# Changes to a nanobody designed against NimA

The target is the nitroimidazole reductase NimA from Nocardiaceae.

Target sequence: MSEPVTHPGGEPLSEDRCWEHLATSNLGRLIVVVEGRPEVFPVNYAVGDRTVVFRTGEGDKLAELTVYPNIAFEVDHVDETLAWSVVLHGRARTLTHYDEIQRAEELDLHAWAPGEKYNFVVIEPADLTGRRFTRTPA

Starting nanobody, numbered sequentially along the chain: QVQLVESGGGLVQAEGSLRLSCLVSGDIELLANVGWYRQAPGKQREFVARINNYGEIKYADSVRGRFTISKDNSKKTLYLQMGSLQPEDTAVYYCRLNVYGIYWGQGTQVTVSS

A model of the two together, with the target as the first chain:
Amino acid sequence: MSEPVTHPGGEPLSEDRCWEHLATSNLGRLIVVVEGRPEVFPVNYAVGDRTVVFRTGEGDKLAELTVYPNIAFEVDHVDETLAWSVVLHGRARTLTHYDEIQRAEELDLHAWAPGEKYNFVVIEPADLTGRRFTRTPA
Amino acid sequence: QVQLVESGGGLVQAEGSLRLSCLVSGDIELLANVGWYRQAPGKQREFVARINNYGEIKYADSVRGRFTISKDNSKKTLYLQMGSLQPEDTAVYYCRLNVYGIYWGQGTQVTVSS
Repeated sequence: MSEPVTHPGGEPLSEDRCWEHLATSNLGRLIVVVEGRPEVFPVNYAVGDRTVVFRTGEGDKLAELTVYPNIAFEVDHVDETLAWSVVLHGRARTLTHYDEIQRAEELDLHAWAPGEKYNFVVIEPADLTGRRFTRTPA
Repeated sequence: QVQLVESGGGLVQAEGSLRLSCLVSGDIELLANVGWYRQAPGKQREFVARINNYGEIKYADSVRGRFTISKDNSKKTLYLQMGSLQPEDTAVYYCRLNVYGIYWGQGTQVTVSS
């Protein structure tokens, strides 16, 4: 049992609430470390079974490795009444098994260009943290 | 332990109307990526209507103009208003939700008599 960290400017999100918020968006940032340098990749994603899934194209730098063992993934949202953010740490891997690929095809990902080849990458979380702020309209 | 329960199905005459409801229960606060699918006897399950995570609505061509999808987050309920029903609309109708996994209801039968 642990007590959540309380911050004056917002409400921490539980793991389930983090996933619910991730499911309301489709653009995130994947952070990987390549040769000691952090690289940031904006990706259009969908939420799977407590996973994050996105497509990569042939020739994409992300497609060059089958596994990225230590990654961060971040999504945020801001409008007039609400702001939230979620940071996920875990690993990313390219899907190679038919059953996983079939399940990924059922997700609500953005359409891919006709005739272009793609792979699916799944982000498998180790942990998630998130915060939500209610904003007062002007 | 998210559950989806459809209701509102039944027998209706051609050109009639029905409103389907899908009540979502369990530890869920937000309805995102919701939709309706249907499966006629001997056919594959097919898409009917959805509201995606952008709030955009899409309909299958076969139901456009006749069906209206909507949701009420406060009631955790997804709706399908079906009008101008035809015998070809006879099927088991399923609701679908993807929040942190894909969830399906058990289905509700809609039968349209000529």

Every structure and outcome here is a computed prediction, with no experimental measurement behind it.

## Y54H and V99I

Binder Tyr54 in CDR2, which rests against target Asn26 and hydrogen-bonds to it, becomes histidine. Binder Val99 in CDR3, touching target Glu20, becomes isoleucine. Predicted binding is about the same, and the parent sequence is kept. Both new residues reproduce the old contacts, which probably explains the tolerance, although binder Ala32 loses touch with target Thr24.

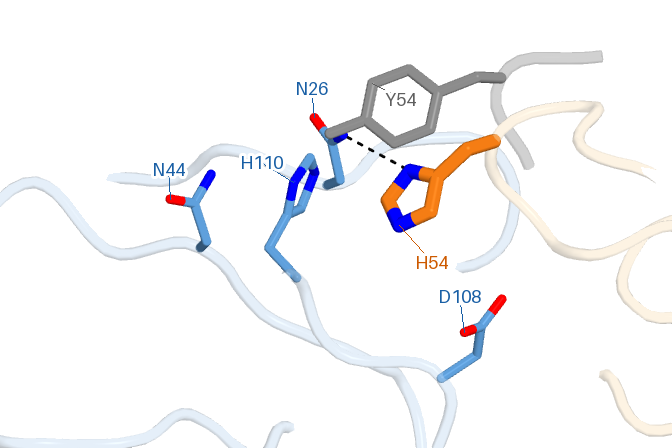
Y54H near target Asn26, with the old side chain gray, the new one orange and target residues blue. These views use one predicted model apiece and draw its polar contacts as dashes; some don't hold up in repeat predictions, and the text doesn't count them.

## N53V

Valine replaces binder Asn53 in CDR2, which touches target Thr24 and hydrogen-bonds to the Ser25 backbone. The mutant is predicted to bind worse and is dropped. Its placement on the target is uncertain, but valine cannot form side-chain hydrogen bonds, which may matter here.

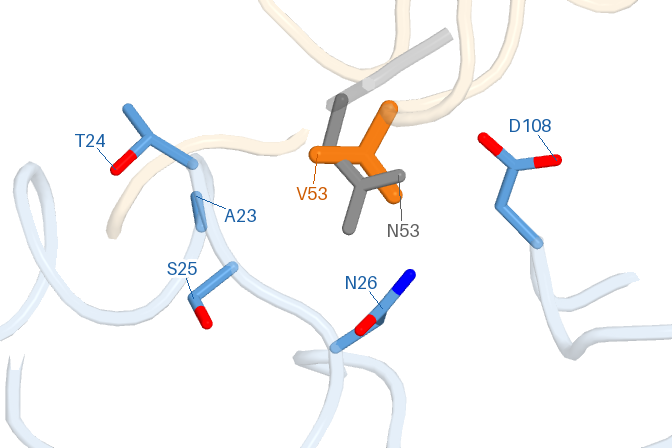
N53V beside target Thr24, Ser25 and Asn26.

## N98Y

Binder Asn98 in CDR3, hydrogen-bonded to the backbone of target Val47, becomes tyrosine. Predicted affinity falls, so Asn98 stays. No reliable bound arrangement emerges. Tyrosine may be too long to make the same bond to this target loop.

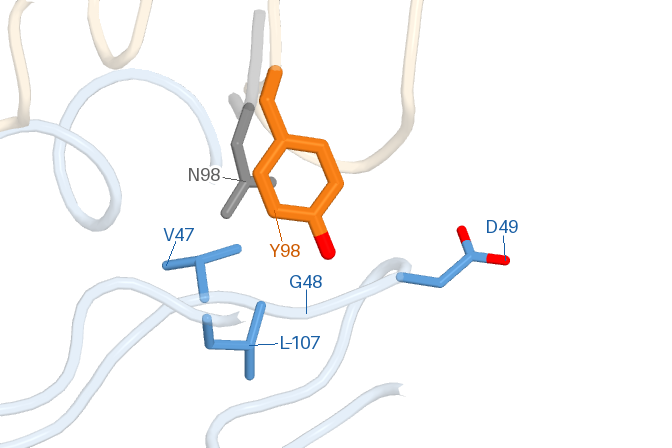
N98Y near target Val47, Gly48 and Asp49.

## Y100D

Aspartate replaces binder Tyr100 in CDR3, which lies against target Trp19, Glu20 and Arg50 and shares a backbone hydrogen bond with Arg50. Predicted binding is much stronger, and this mutant becomes the parent sequence. Asp100 gives up Glu20, keeps the other contacts and adds a salt bridge to Arg50. Pairing with that positive charge seems to be worth more than the broad surface of an aromatic ring.

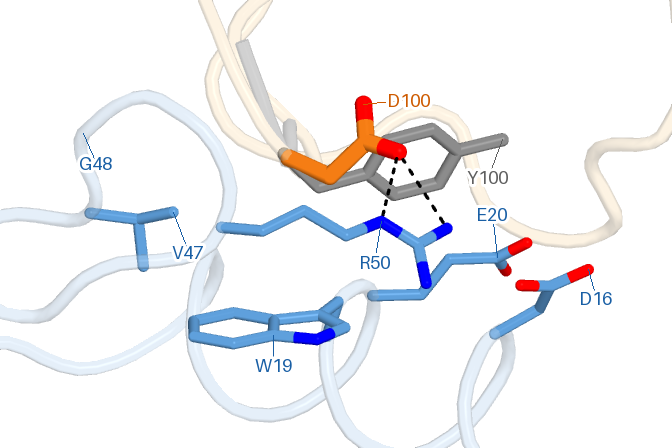
Y100D among target Trp19, Glu20 and Arg50.

## L30Y

Binder Leu30 in CDR1 becomes tyrosine. The leucine nestles against Glu20 and His21 on a target helix, and its backbone hydrogen-bonds to Glu20. This mutant is a far poorer predicted binder and is set aside. Tyr30 keeps both Glu20 interactions but touches target Thr24 in place of His21, suggesting that the larger ring cannot settle where leucine does.

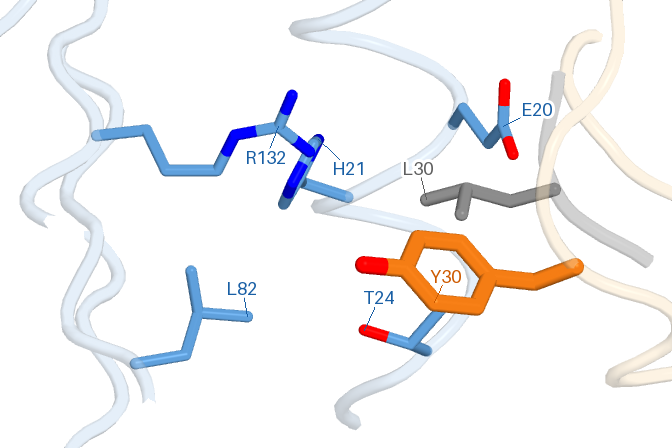
L30Y beside target Glu20, His21 and Thr24.

## E29N

Asparagine replaces binder Glu29 in CDR1, which leans on target Arg17 and bonds to target Glu20 through its own backbone. Predicted affinity falls sharply, and Glu29 is retained. The new contacts cannot be assigned reliably. Losing both reach and negative charge next to an arginine is a plausible cause.

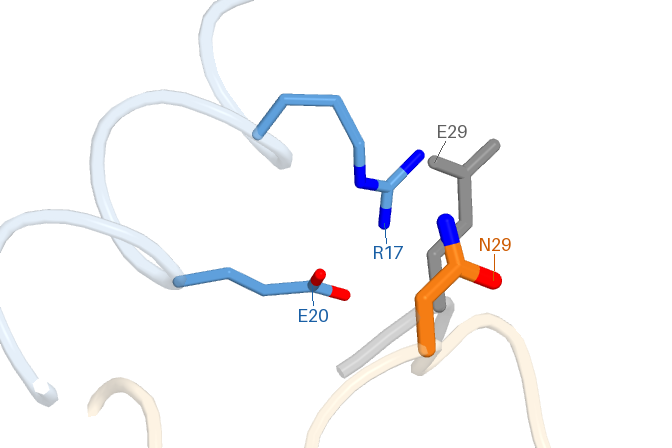
E29N near target Arg17 and Glu20.

## E29D and N52T

Binder Glu29, against target Arg17 and Glu20, becomes aspartate, while binder Asn52 in CDR2, with no consistent target contact, becomes threonine. The pair is predicted to be very damaging and is discarded. The modelled complex is unreliable. Aspartate keeps the charge on a shorter side chain, so length may matter at position 29, but N52T could also be responsible.

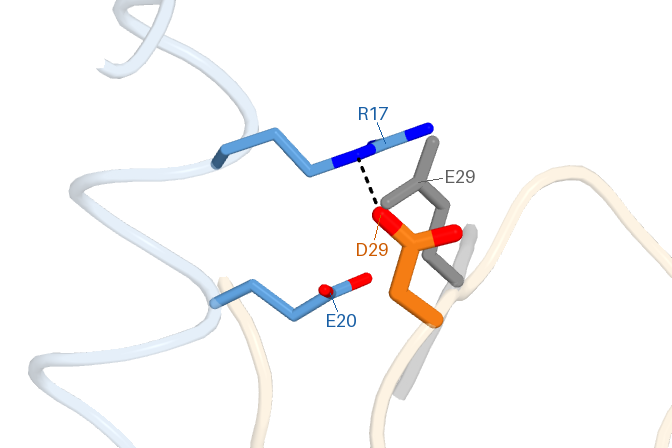
E29D near target Arg17 and Glu20.

## R96F

Binder Arg96 in CDR3, which only grazes target Glu106 and Asp108, becomes phenylalanine. Predicted binding is much weaker, leaving the parent sequence unchanged. The mutant has no dependable placement. Despite its slight contact, arginine may supply a useful attraction to these acidic residues.

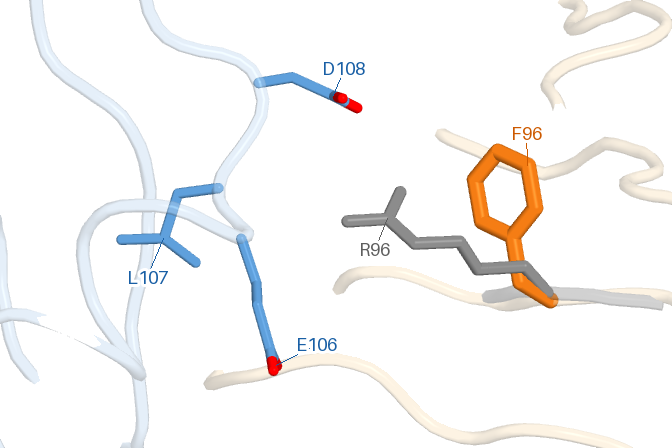
R96F laid onto the parent sequence's pose, near target Glu106, Leu107 and Asp108.

## R96V

The same binder Arg96, at the edge of target Glu106 and Asp108, becomes valine. This mutant is also predicted to bind far worse and is dropped. Its contacts are again uncertain. With large and small hydrophobic residues both faring badly, the lost charge is a likelier explanation than bulk.

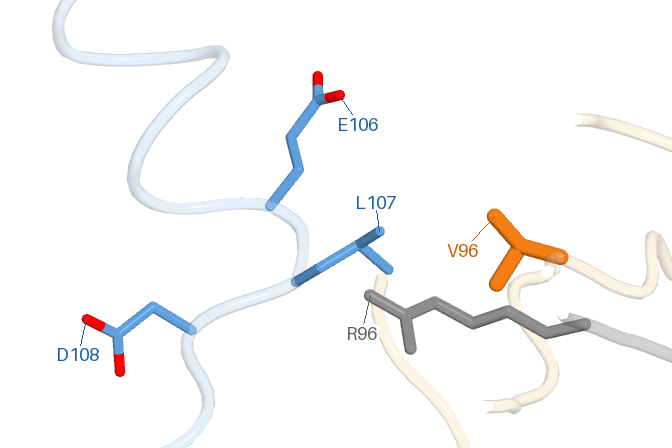
R96V near target Glu106, Leu107 and Asp108.

## I28V and D100F

Binder Ile28 in CDR1, touching target Glu20, becomes valine. Binder Asp100, against target Trp19 and salt-bridged to Arg50, becomes phenylalanine. Predicted affinity falls, and neither change is kept. Val28 merely brushes target Arg17 and Glu20. Phe100 covers target Asp16, Trp19, Glu20 and Arg50 but lacks the salt bridge and backbone bond. Those losses probably contribute, though the two changes cannot be separated.

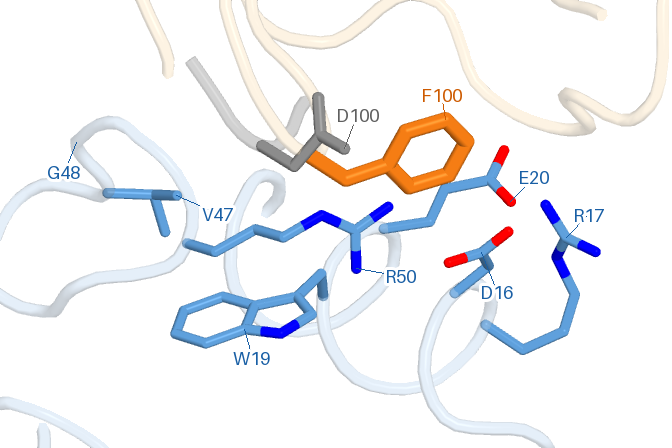
D100F among target Asp16, Trp19, Glu20 and Arg50.

## N53T and Y54F

Binder Asn53 becomes threonine and Tyr54 becomes phenylalanine. In the parent sequence both touch target Thr24, and Tyr54 also meets His77 on a target strand. The result is a much poorer predicted binder, which is not carried forward. No trustworthy bound structure is available. Losing the asparagine amide, the tyrosine hydroxyl or both may be costly.

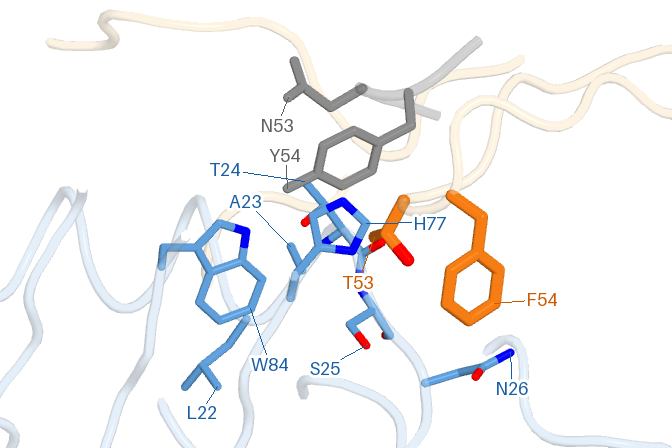
N53T and Y54F laid onto the parent sequence's pose, near target Thr24, Asn26 and His77.

## A32S

Serine replaces binder Ala32 in CDR1, which sits against target Ala23 and Thr24. The change is predicted to be highly damaging, so alanine stays. Ser32 trades those contacts for a hydrogen bond to the Ala23 backbone. That bond may not repay the cost of stripping water from a hydroxyl in a snug site.

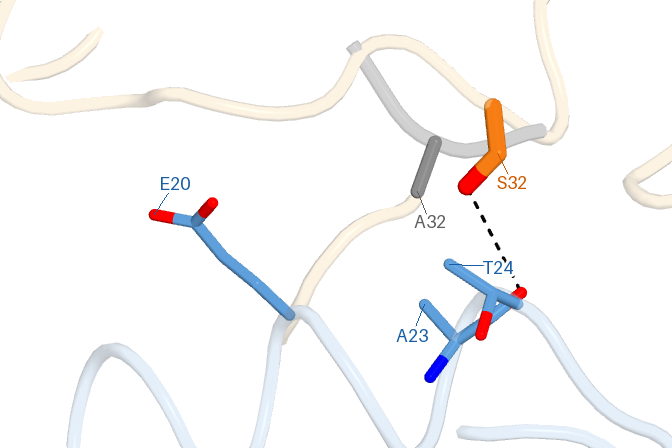
A32S beside target Glu20, Ala23 and Thr24.

## N98H and G101R

In CDR3, binder Asn98, bonded to the target Val47 backbone, becomes histidine. Binder Gly101, which shares a backbone hydrogen bond with target Gly48, becomes arginine. Predicted affinity rises, and both changes enter the parent sequence. His98 bonds to the backbones of Val47 and Gly48. Arg101 forms a salt bridge with target Asp49, although it also lies against the like-charged Arg50. Binder Asn53 gains a bond to the target Ala23 backbone. A better polar match to the target loop is the likely reason, but neither change can be credited alone.

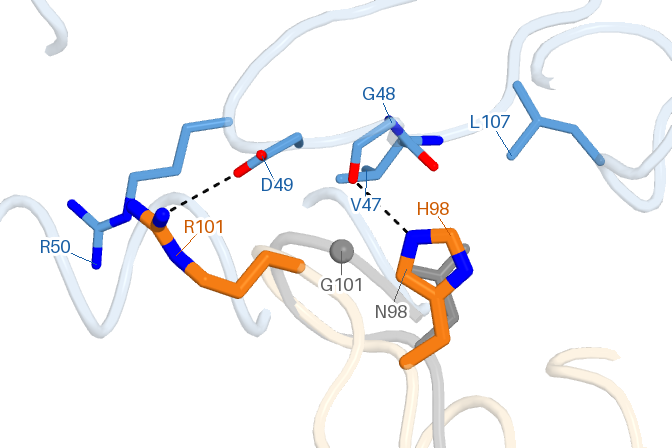
N98H and G101R along target Val47, Gly48, Asp49 and Arg50.

## D100W and R101S

Binder Asp100 and Arg101, salt-bridged to target Arg50 and Asp49 respectively, become tryptophan and serine. Predicted binding is far weaker, and the parent sequence stands. Trp100 spreads over target Asp16, Trp19, Glu20 and Arg50 and keeps the backbone bond, while Ser101 hydrogen-bonds to Asp49. Binder Leu30 loses its backbone bond to target Glu20. The added surface apparently cannot replace the charge pairs.

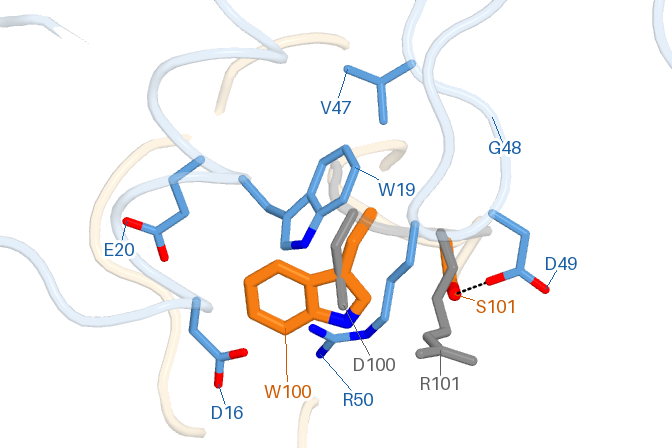
D100W and R101S near target Trp19, Asp49 and Arg50.

## V99A

Binder Val99, resting on target Glu20, becomes alanine. The mutant is predicted to bind better and becomes the parent sequence. Ala99 only skims target Ala23 and Val47, so its own contacts do not explain the gain. Elsewhere, binder Glu29 gains a salt bridge to target Arg132 and no longer sits close to the negative charge of Glu20. Binder Asn33 takes over from Asn53 in bonding to the target Ala23 backbone, and binder Tyr54 shifts from target Asn26 to Thr24. The smaller side chain may let the whole interface settle differently.

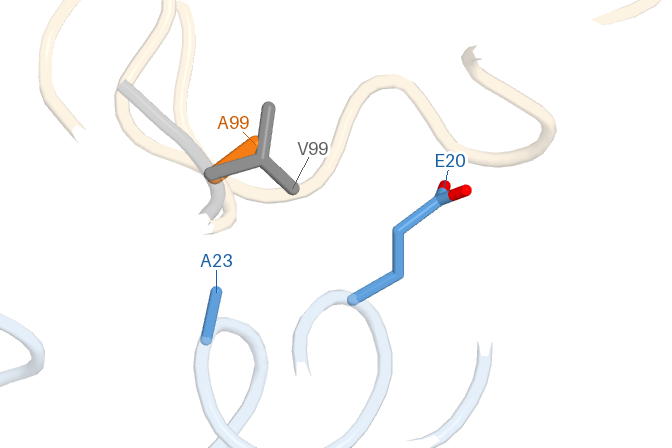
V99A near target Glu20 and Ala23.

## D100R

Arginine replaces binder Asp100, which touches target Trp19 and holds Arg50 through a salt bridge and a backbone bond. Predicted affinity falls steeply, so Asp100 remains. The mutant cannot be placed with confidence, but reversing the charge probably turns attraction to Arg50 into repulsion.

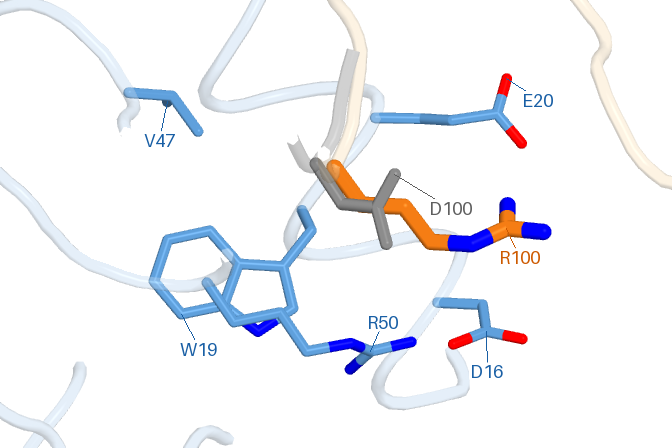
D100R among target Trp19, Glu20 and Arg50.

## The final design and what the predictions favor

The best design carries N98H, V99A, Y100D and G101R, all in CDR3. It is predicted to bind far better than the starting nanobody, with a confidently modelled interface.

Final sequence: QVQLVESGGGLVQAEGSLRLSCLVSGDIELLANVGWYRQAPGKQREFVARINNYGEIKYADSVRGRFTISKDNSKKTLYLQMGSLQPEDTAVYYCRLHADRIYWGQGTQVTVSS

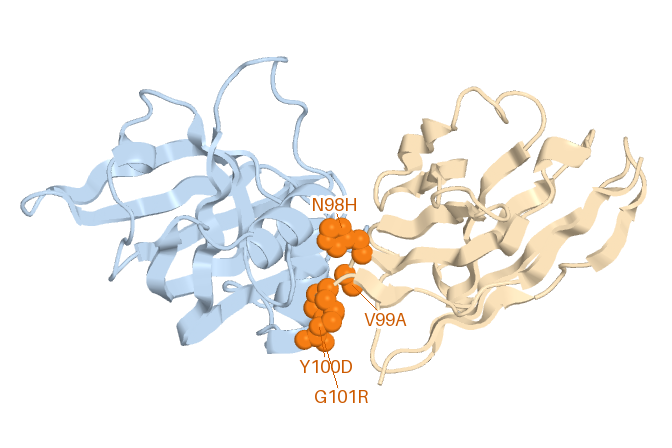
The final complex, with the target pale blue, the binder pale orange and side chains that differ from the start as orange spheres.

The predictions favor a CDR3 that complements the target's charges. The clearest case is binder Asp100 opposite target Arg50. Binder Arg101 pairs with target Asp49 and binder His98 bonds to the Val47 backbone, though their benefit is seen only together. Binder Arg96 ends up salt-bridged to target Asp108, and a small residue is favored at binder position 99.

Along the target helix, the modelled interface uses acidic binder Asp27 and Glu29 against Arg17, with Glu29 also reaching target Arg132. Nonpolar residues of fitting size are favored beside them: binder Leu30 on target Glu20 and His21, and binder Ala32 on target Ala23, whose backbone bonds to binder Asn33. In CDR2, Asn53 and Tyr54 cover target Thr24, and the tyrosine hydrogen-bonds to target His77.

The predictions disfavor aromatic or positive residues at binder position 100, hydrophobic replacements for Arg96, shorter side chains at 29, tyrosine at 30 or 98, serine at 32 and beta-branched residues at 53. Some of that evidence comes from paired changes and is less certain.